# Fitting a helical minibinder to dUTP diphosphatase

This site on dUTP diphosphatase, from a bacterium of the candidate phyla, posed a problem of mixed chemistry. Aromatic and aliphatic side chains lay beside serines, an arginine and loops with exposed backbone. Covering nonpolar surface is generally favorable, but polar groups that lose their water need new partners.

The structures and outcomes described here are a model's predictions, plausible but never checked by experiment.

Target sequence: MHVRITRADPDMELPQYQTPGSVAFDLASAENLTIEPKQAAKISTGLIIATPPGYMLMISGRSSLYWKKGLIGTNGIGVIDQDFCGPEDILKLSLWNPGDTPVIITKGERLAQAFFLPVERAEWLEGPPEGQSRGGFGSTGI

Starting binder sequence: GHSEAEKQAAMDRMDEIYEEMVEGVARGEATNDDIRALYQQLRQALAPFRGDEIVRAHYNEHAVVFDTVLASRQ

Here is the predicted structure of the unmutated complex.
Amino acid sequence: MHVRITRADPDMELPQYQTPGSVAFDLASAENLTIEPKQAAKISTGLIIATPPGYMLMISGRSSLYWKKGLIGTNGIGVIDQDFCGPEDILKLSLWNPGDTPVIITKGERLAQAFFLPVERAEWLEGPPEGQSRGGFGSTGI
Amino acid sequence: GHSEAEKQAAMDRMDEIYEEMVEGVARGEATNDDIRALYQQLRQALAPFRGDEIVRAHYNEHAVVFDTVLASRQ
């Protein structure tokens, strides 16, 4: 599939898949930043990614982010909608410093992985409930 | 307590499980039962370390993606 990508920061490299078998690609910091102890930060990737129709962009950190940098990814639900691709829709990473010392991030450091998840949009068929509820997400039955 | 090496091994195992799920989904090769089995393995990797804030936080980051993947495939 073809994905439009814009380097809002022209100094950034385009994301690459690390191995021939990889379906995830790395995202890097576009910033020099210090994350103070016990703080979280959002960090620019300098990229605008036009997620293709029928996909979401998912983001997660690697264990090596913690063991080498002392950071934990906190991207949560890394849902990037298809229309988050305008001139100011720069993709950002969410990171947490759980430690007791400042963590220095330099521009170009790889901080997260991303992949495109196939998704479907629902077409609603309204009607009464059928069968016994098991709940959807976490059985909350929202 | 657990040693730092044991915590690192658990988090590395979580990454392996996560990557297998991502690869299976992206290639269209994983069933929902396959994904649920991997998710159970992710929970098992966490189990000895439930009291560890760092290992638990790393688990949670991957678990959100598992939840999202399964929800998208209803």

The 74-residue binder met the target with its first and third helices. Each mutant was compared with the working design, meaning the best sequence up to that point. Residues belong to the binder unless identified as the target's.

## 1. Met11Leu and Glu61Ser

With Met11Leu and Glu61Ser, predicted affinity fell sharply. Met11 had rested against target Ser63, Tyr66 and Trp67, while Glu61 had touched target Ser60 and Gly73 and hydrogen-bonded to the backbone of target Gly61. The mutant could not be placed reliably on the target, and the effects of its changes could not be separated.

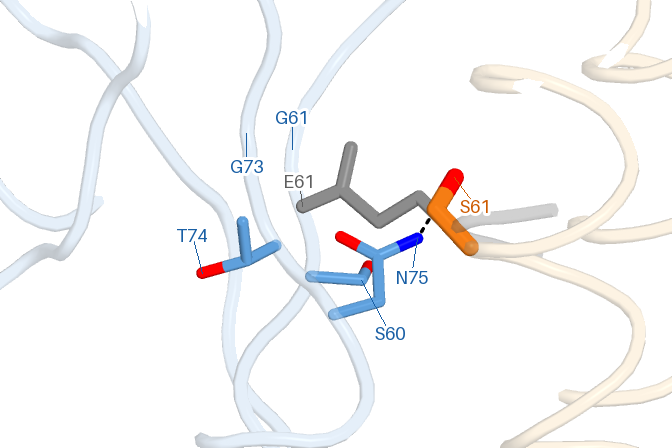
Glu61Ser, with the old side chain in gray, the new one in orange and target residues, including Ser60, Gly61 and Gly73, in blue. The close-ups each come from a single predicted structure, whose polar contacts are dashed; the text follows the consensus of the predictions, so the two can differ.

## 2. Asp15Gln and His62Gln

Asp15Gln with His62Gln made the modelled interaction weaker. Gln15 kept the aspartate's hydrogen bond to the backbone of target Ser63 and reached target Gln113, but lost touch with target Arg62 and no longer bonded to the serine's hydroxyl. Gln62 gave up the histidine's hydrogen bond to target Ser60.

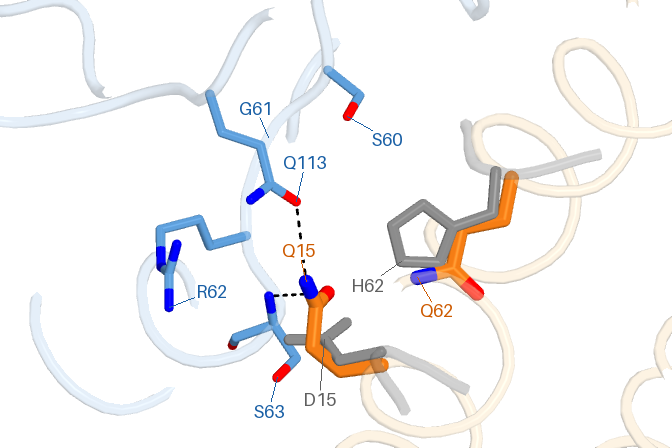
Asp15Gln and His62Gln beside target Ser60, Arg62, Ser63 and Gln113.

## 3. Glu61Asp

Glu61Asp alone caused a large fall in predicted affinity, leaving no dependable binding arrangement. Aspartate retained the charge of glutamate but was one methylene shorter. Reach therefore seemed to matter, probably because the carboxylate had to extend from helix 3 to the backbone of target Gly61.

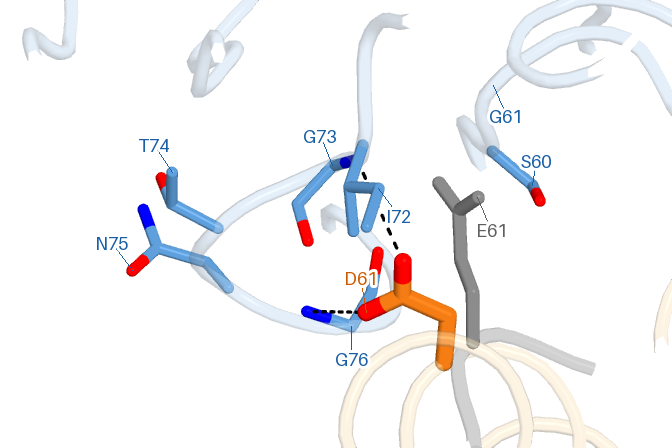
Glu61Asp near target Ser60, Gly61, Gly73, Thr74 and Asn75.

## 4. Gln8Leu and Glu53Tyr

When Gln8Leu was paired with Glu53Tyr, the modelled interaction became much weaker. Gln8 had lain against target Trp67, and Glu53 against target Trp96. More hydrophobic side chains often suit tryptophan, yet this mutant had no well-defined position on the target, and the old contacts did not explain why.

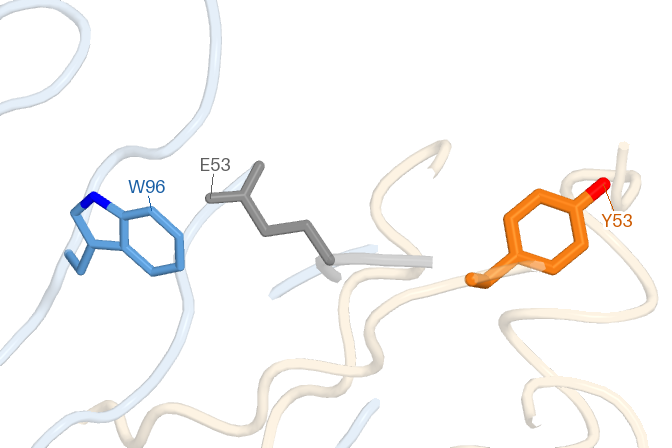
Glu53Tyr beside target Trp96, with the mutant laid onto the earlier design's pose.

## 5. His62Gln

His62Gln by itself raised predicted affinity, and this mutant became the working design. Gln62 had no steady partner, but Tyr18 took over hydrogen bonding to target Ser60, and Ser72 met target Val119. The benefit may have come from these adjustments elsewhere. The result also pointed to Asp15Gln as the harmful change in mutant 2.

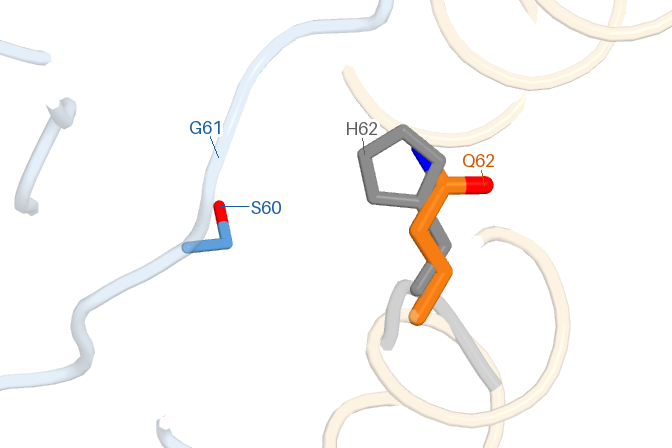
His62Gln with target Ser60 and Gly61.

## 6. Glu53Asn and Glu61Asn

After Glu53Asn and Glu61Asn, predicted affinity dropped steeply, and no trustworthy complex emerged. In the working design, Glu53 touched target Trp96, and Glu61 hydrogen-bonded to target Gly61 and Asn75. Asparagine removed both length and charge. The outcome fitted a need for reach at position 61, although Glu53Asn may have contributed.

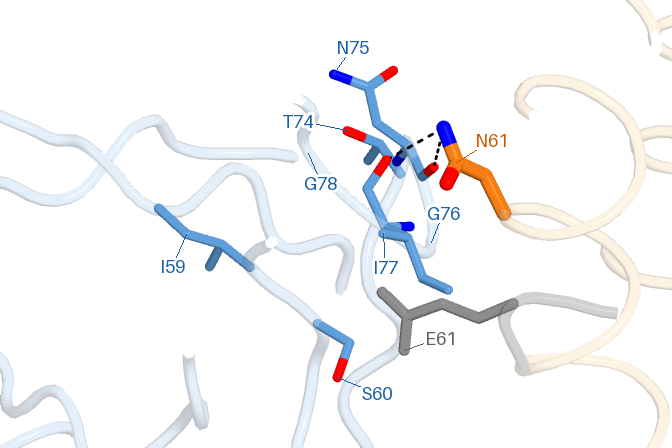
Glu61Asn among target Ser60, Thr74, Asn75 and Gly76.

## 7. Val64Asn and Ser72Val

Val64Asn and Ser72Val greatly weakened the modelled interaction. Val72 still touched target Val119, but Asn64 lost the valine's contact with target Gly76 and Ile77, a patch that probably suited a nonpolar side chain better than an amide. On helix 1, Lys7 and Met11 also came away from target Trp67.

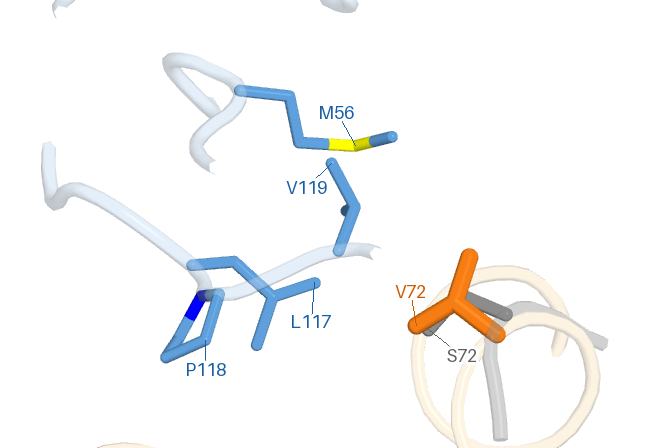
Ser72Val near target Met56, Leu117, Pro118 and Val119.

## 8. Tyr18Arg and Ala57Leu

The mutant carrying Tyr18Arg and Ala57Leu had far lower predicted affinity, and its placement was uncertain. Tyr18 had hydrogen-bonded to target Ser60, while Ala57 had only grazed target Ile72 and Trp96. A buried positive charge at position 18 or crowding at position 57 could have been responsible.

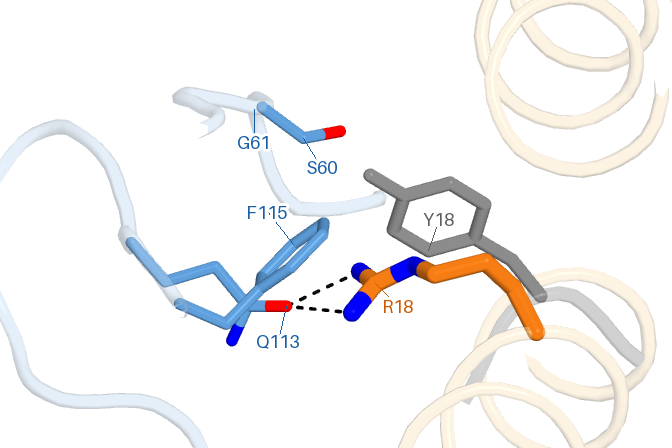
Tyr18Arg with target Ser60, Gly61, Gln113 and Phe115.

## 9. Lys7Glu and Ala26Ser

Combining Lys7Glu with Ala26Ser left the modelled interaction much weaker. Ser26 stayed against target Val23, as alanine had, but Glu7 lost the lysine's contact with target Trp67, and Asp15 parted from target Arg62. Lysine's long chain and positive charge may have suited the tryptophan ring, though neither change was tested alone.

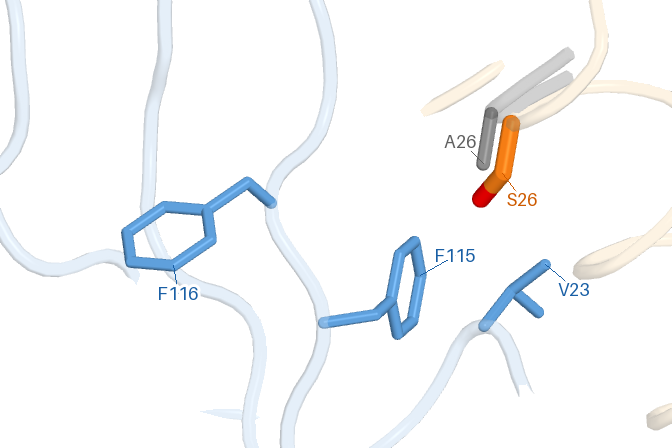
Ala26Ser beside target Val23, Phe115 and Phe116.

## 10. Glu4Asp and Val65Ile

With Glu4Asp and Val65Ile, predicted affinity rose sharply, and both changes were carried forward. Asp4 still touched target Trp67, and Ile65 kept the valine's partners, target Met58 and Phe115. Isoleucine's extra carbon may have filled that hydrophobic patch more fully. The contacts alone did not explain the gain, however, and Asp15 even lost its bond to the hydroxyl of target Ser63.

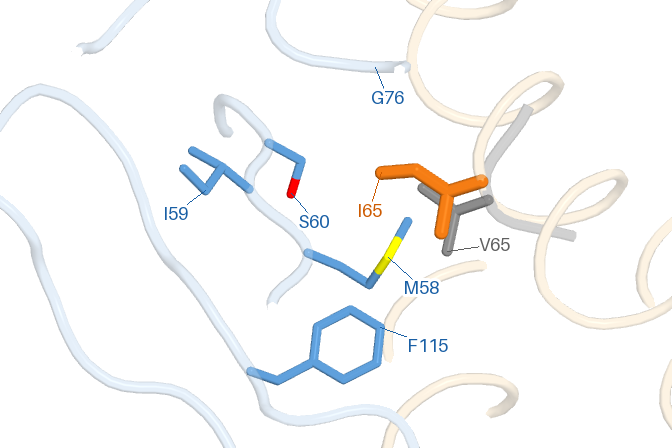
Val65Ile among target Met58, Ser60, Gly76 and Phe115.

## 11. Met11Thr and Asp15Leu

Met11Thr together with Asp15Leu lowered predicted affinity by a wide margin. Thr11 hydrogen-bonded to target Trp67 but lacked methionine's broad contact with the target helix. Leu15 touched target Ser63 without bonding to its backbone and no longer met target Arg62. Asp12 also lost its hydrogen bond to that serine, and new contacts elsewhere apparently did not compensate.

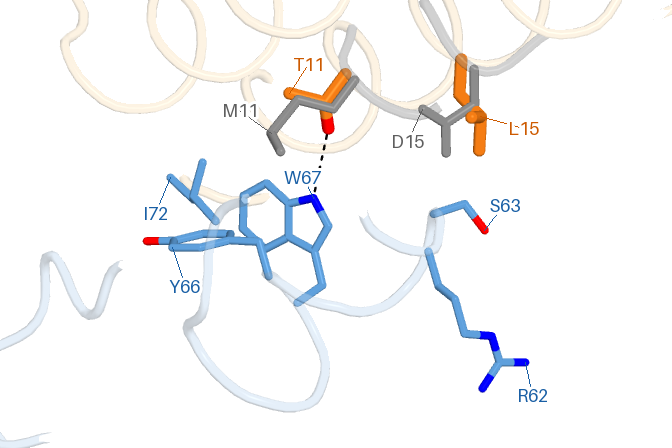
Met11Thr and Asp15Leu with target Arg62, Ser63, Tyr66 and Trp67.

## 12. Asp12Asn and Asp15Leu

Asp12Asn and Asp15Leu gave a far weaker modelled interaction, with no reliable docking arrangement. The aspartates had hydrogen-bonded to target Ser63, next to target Arg62. Removing their negative charge, along with all side-chain hydrogen bonding at position 15, plausibly left this polar patch poorly matched.

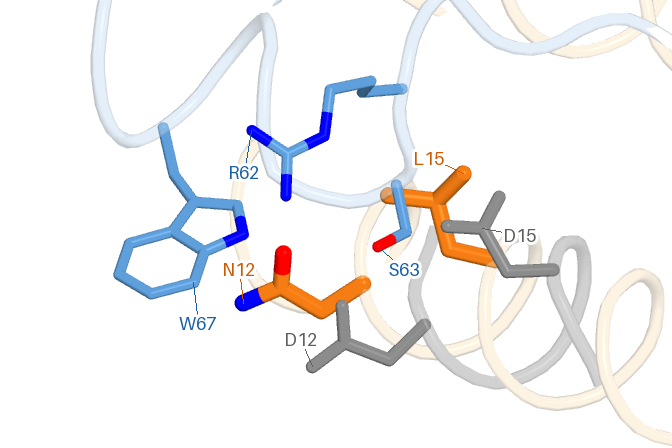
Asp12Asn and Asp15Leu near target Arg62, Ser63 and Trp67.

## 13. Asp4Phe and Ser72Phe

Following Asp4Phe and Ser72Phe, predicted affinity fell a long way. Phe4 remained against target Trp67, and Phe72 added target Met56 to the serine's contact with target Val119. Lys7 lost touch with the tryptophan, perhaps displaced by Phe4, but the contacts gave no clear reason for so large a fall.

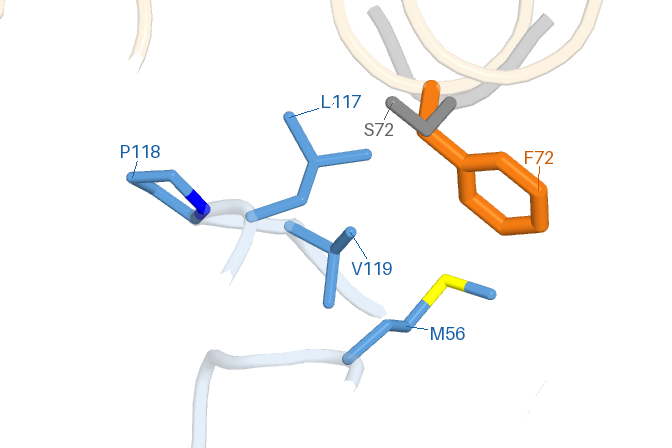
Ser72Phe beside target Met56, Leu117, Pro118 and Val119.

## 14. Asp15Glu and Ile65Met

Asp15Glu and Ile65Met weakened the modelled interaction. The longer Glu15 left target Arg62 and bonded to the backbone of target Ser64 instead of target Ser63. Met65 kept target Met58 but exchanged target Phe115 for target Gly76 and Ile77. Each change preserved chemical class, which suggested that shape mattered at one or both positions.

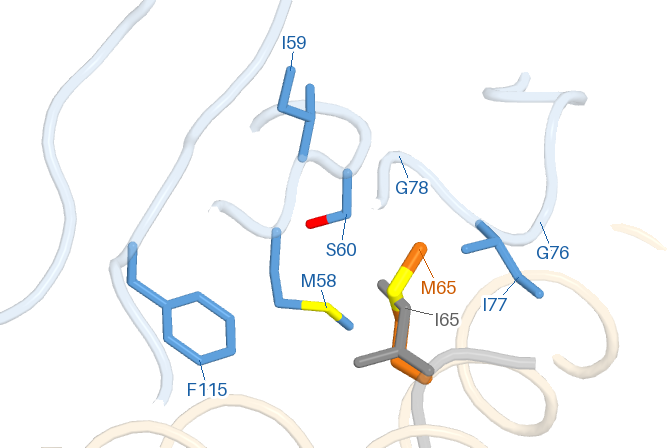
Ile65Met among target Met58, Gly76, Ile77 and Phe115.

## 15. Tyr18Leu and Glu19Asp

Tyr18Leu with Glu19Asp made the modelled interaction stronger, and both entered the working design. Leu18 gave up the tyrosine's hydrogen bond and only brushed target Ser60 and Gln113. Whereas Glu19 had scarcely reached target Arg62, Asp19 formed a salt bridge with it, as Asp15 now did too. This charge pairing may have outweighed the lost bond, although neither change was isolated.

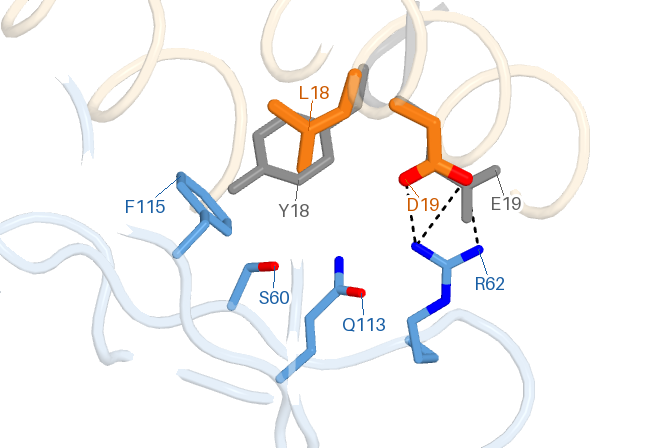
Tyr18Leu and Glu19Asp with target Ser60, Arg62, Gln113 and Phe115.

## 16. Thr68Leu

Thr68Leu left predicted affinity essentially unchanged, so threonine stayed. Thr68 had touched target Met56 and Met58, whereas Leu68 touched target Met58 and Val79. Trading one hydrophobic neighbor for another apparently brought no net benefit.

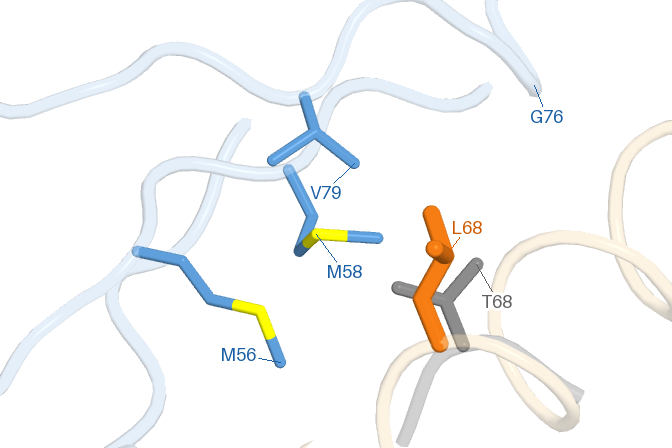
Thr68Leu near target Met56, Met58, Gly76 and Val79.

## 17. Lys7Trp

With Lys7Trp, predicted affinity fell. Lysine had lain against target Trp67, but the new ring settled on target Tyr66. Asp4 lost contact with target Trp67 and Met11 with target Tyr66, suggesting that the bulky side chain disturbed its neighbors.

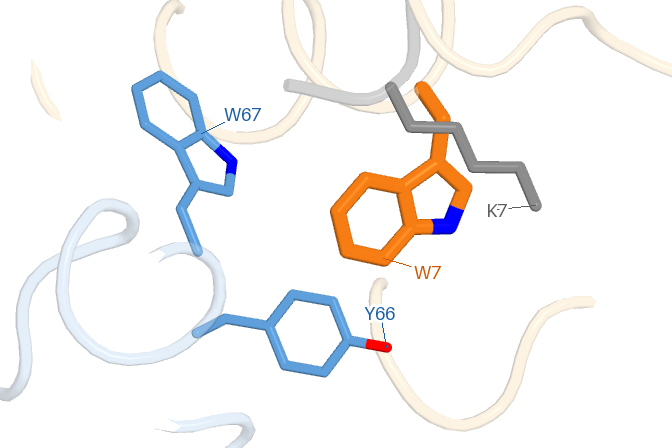
Lys7Trp beside target Tyr66 and Trp67.

## The resulting design

Mutant 15 was the best overall, with a far stronger predicted interaction than the starting binder and a confidently modelled interface. It carried Glu4Asp, Tyr18Leu, Glu19Asp, His62Gln and Val65Ile.

Final binder sequence: GHSDAEKQAAMDRMDEILDEMVEGVARGEATNDDIRALYQQLRQALAPFRGDEIVRAHYNEQAVIFDTVLASRQ

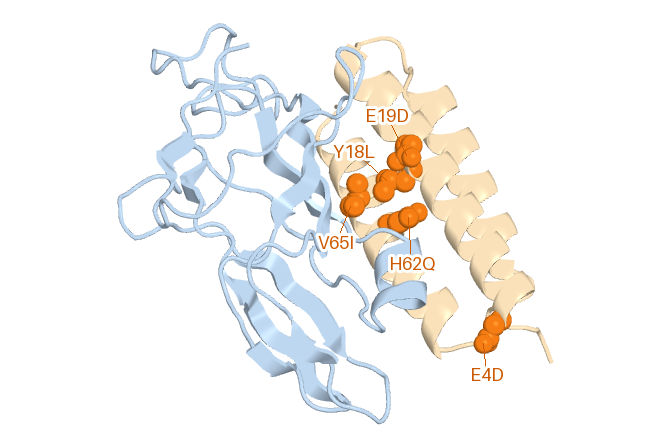
The whole final complex, with the target in pale blue, the binder in pale orange and side chains that differ from the start as orange spheres.

## What this target wants from a binder

At the polar part of the site, the predictions favored carboxylates of particular lengths. Glu61 reached the backbone of target Gly61, Thr74 and Asn75, and even aspartate could not replace it. Aspartates at positions 12, 15 and 19 matched the patch formed by target Arg62 and Ser63. Glutamine was preferred to histidine at position 62, and leucine was accepted at 18 alongside Asp19.

On the nonpolar surfaces, the predictions favored side chains of moderate size: Ile65 against target Met58 and Phe115, Val64 against target Gly76 and Ile77, and Met11 across target Tyr66 and Trp67. Lys7 also lay along that tryptophan, while position 68 tolerated either threonine or leucine. Many of these preferences came from paired changes and were less certain than the one for Glu61.

The predictions argued against shortening Glu61, replacing Asp15, putting small polar residues at positions 11 or 64, and adding aromatic bulk at positions 4, 7, 53 or 72.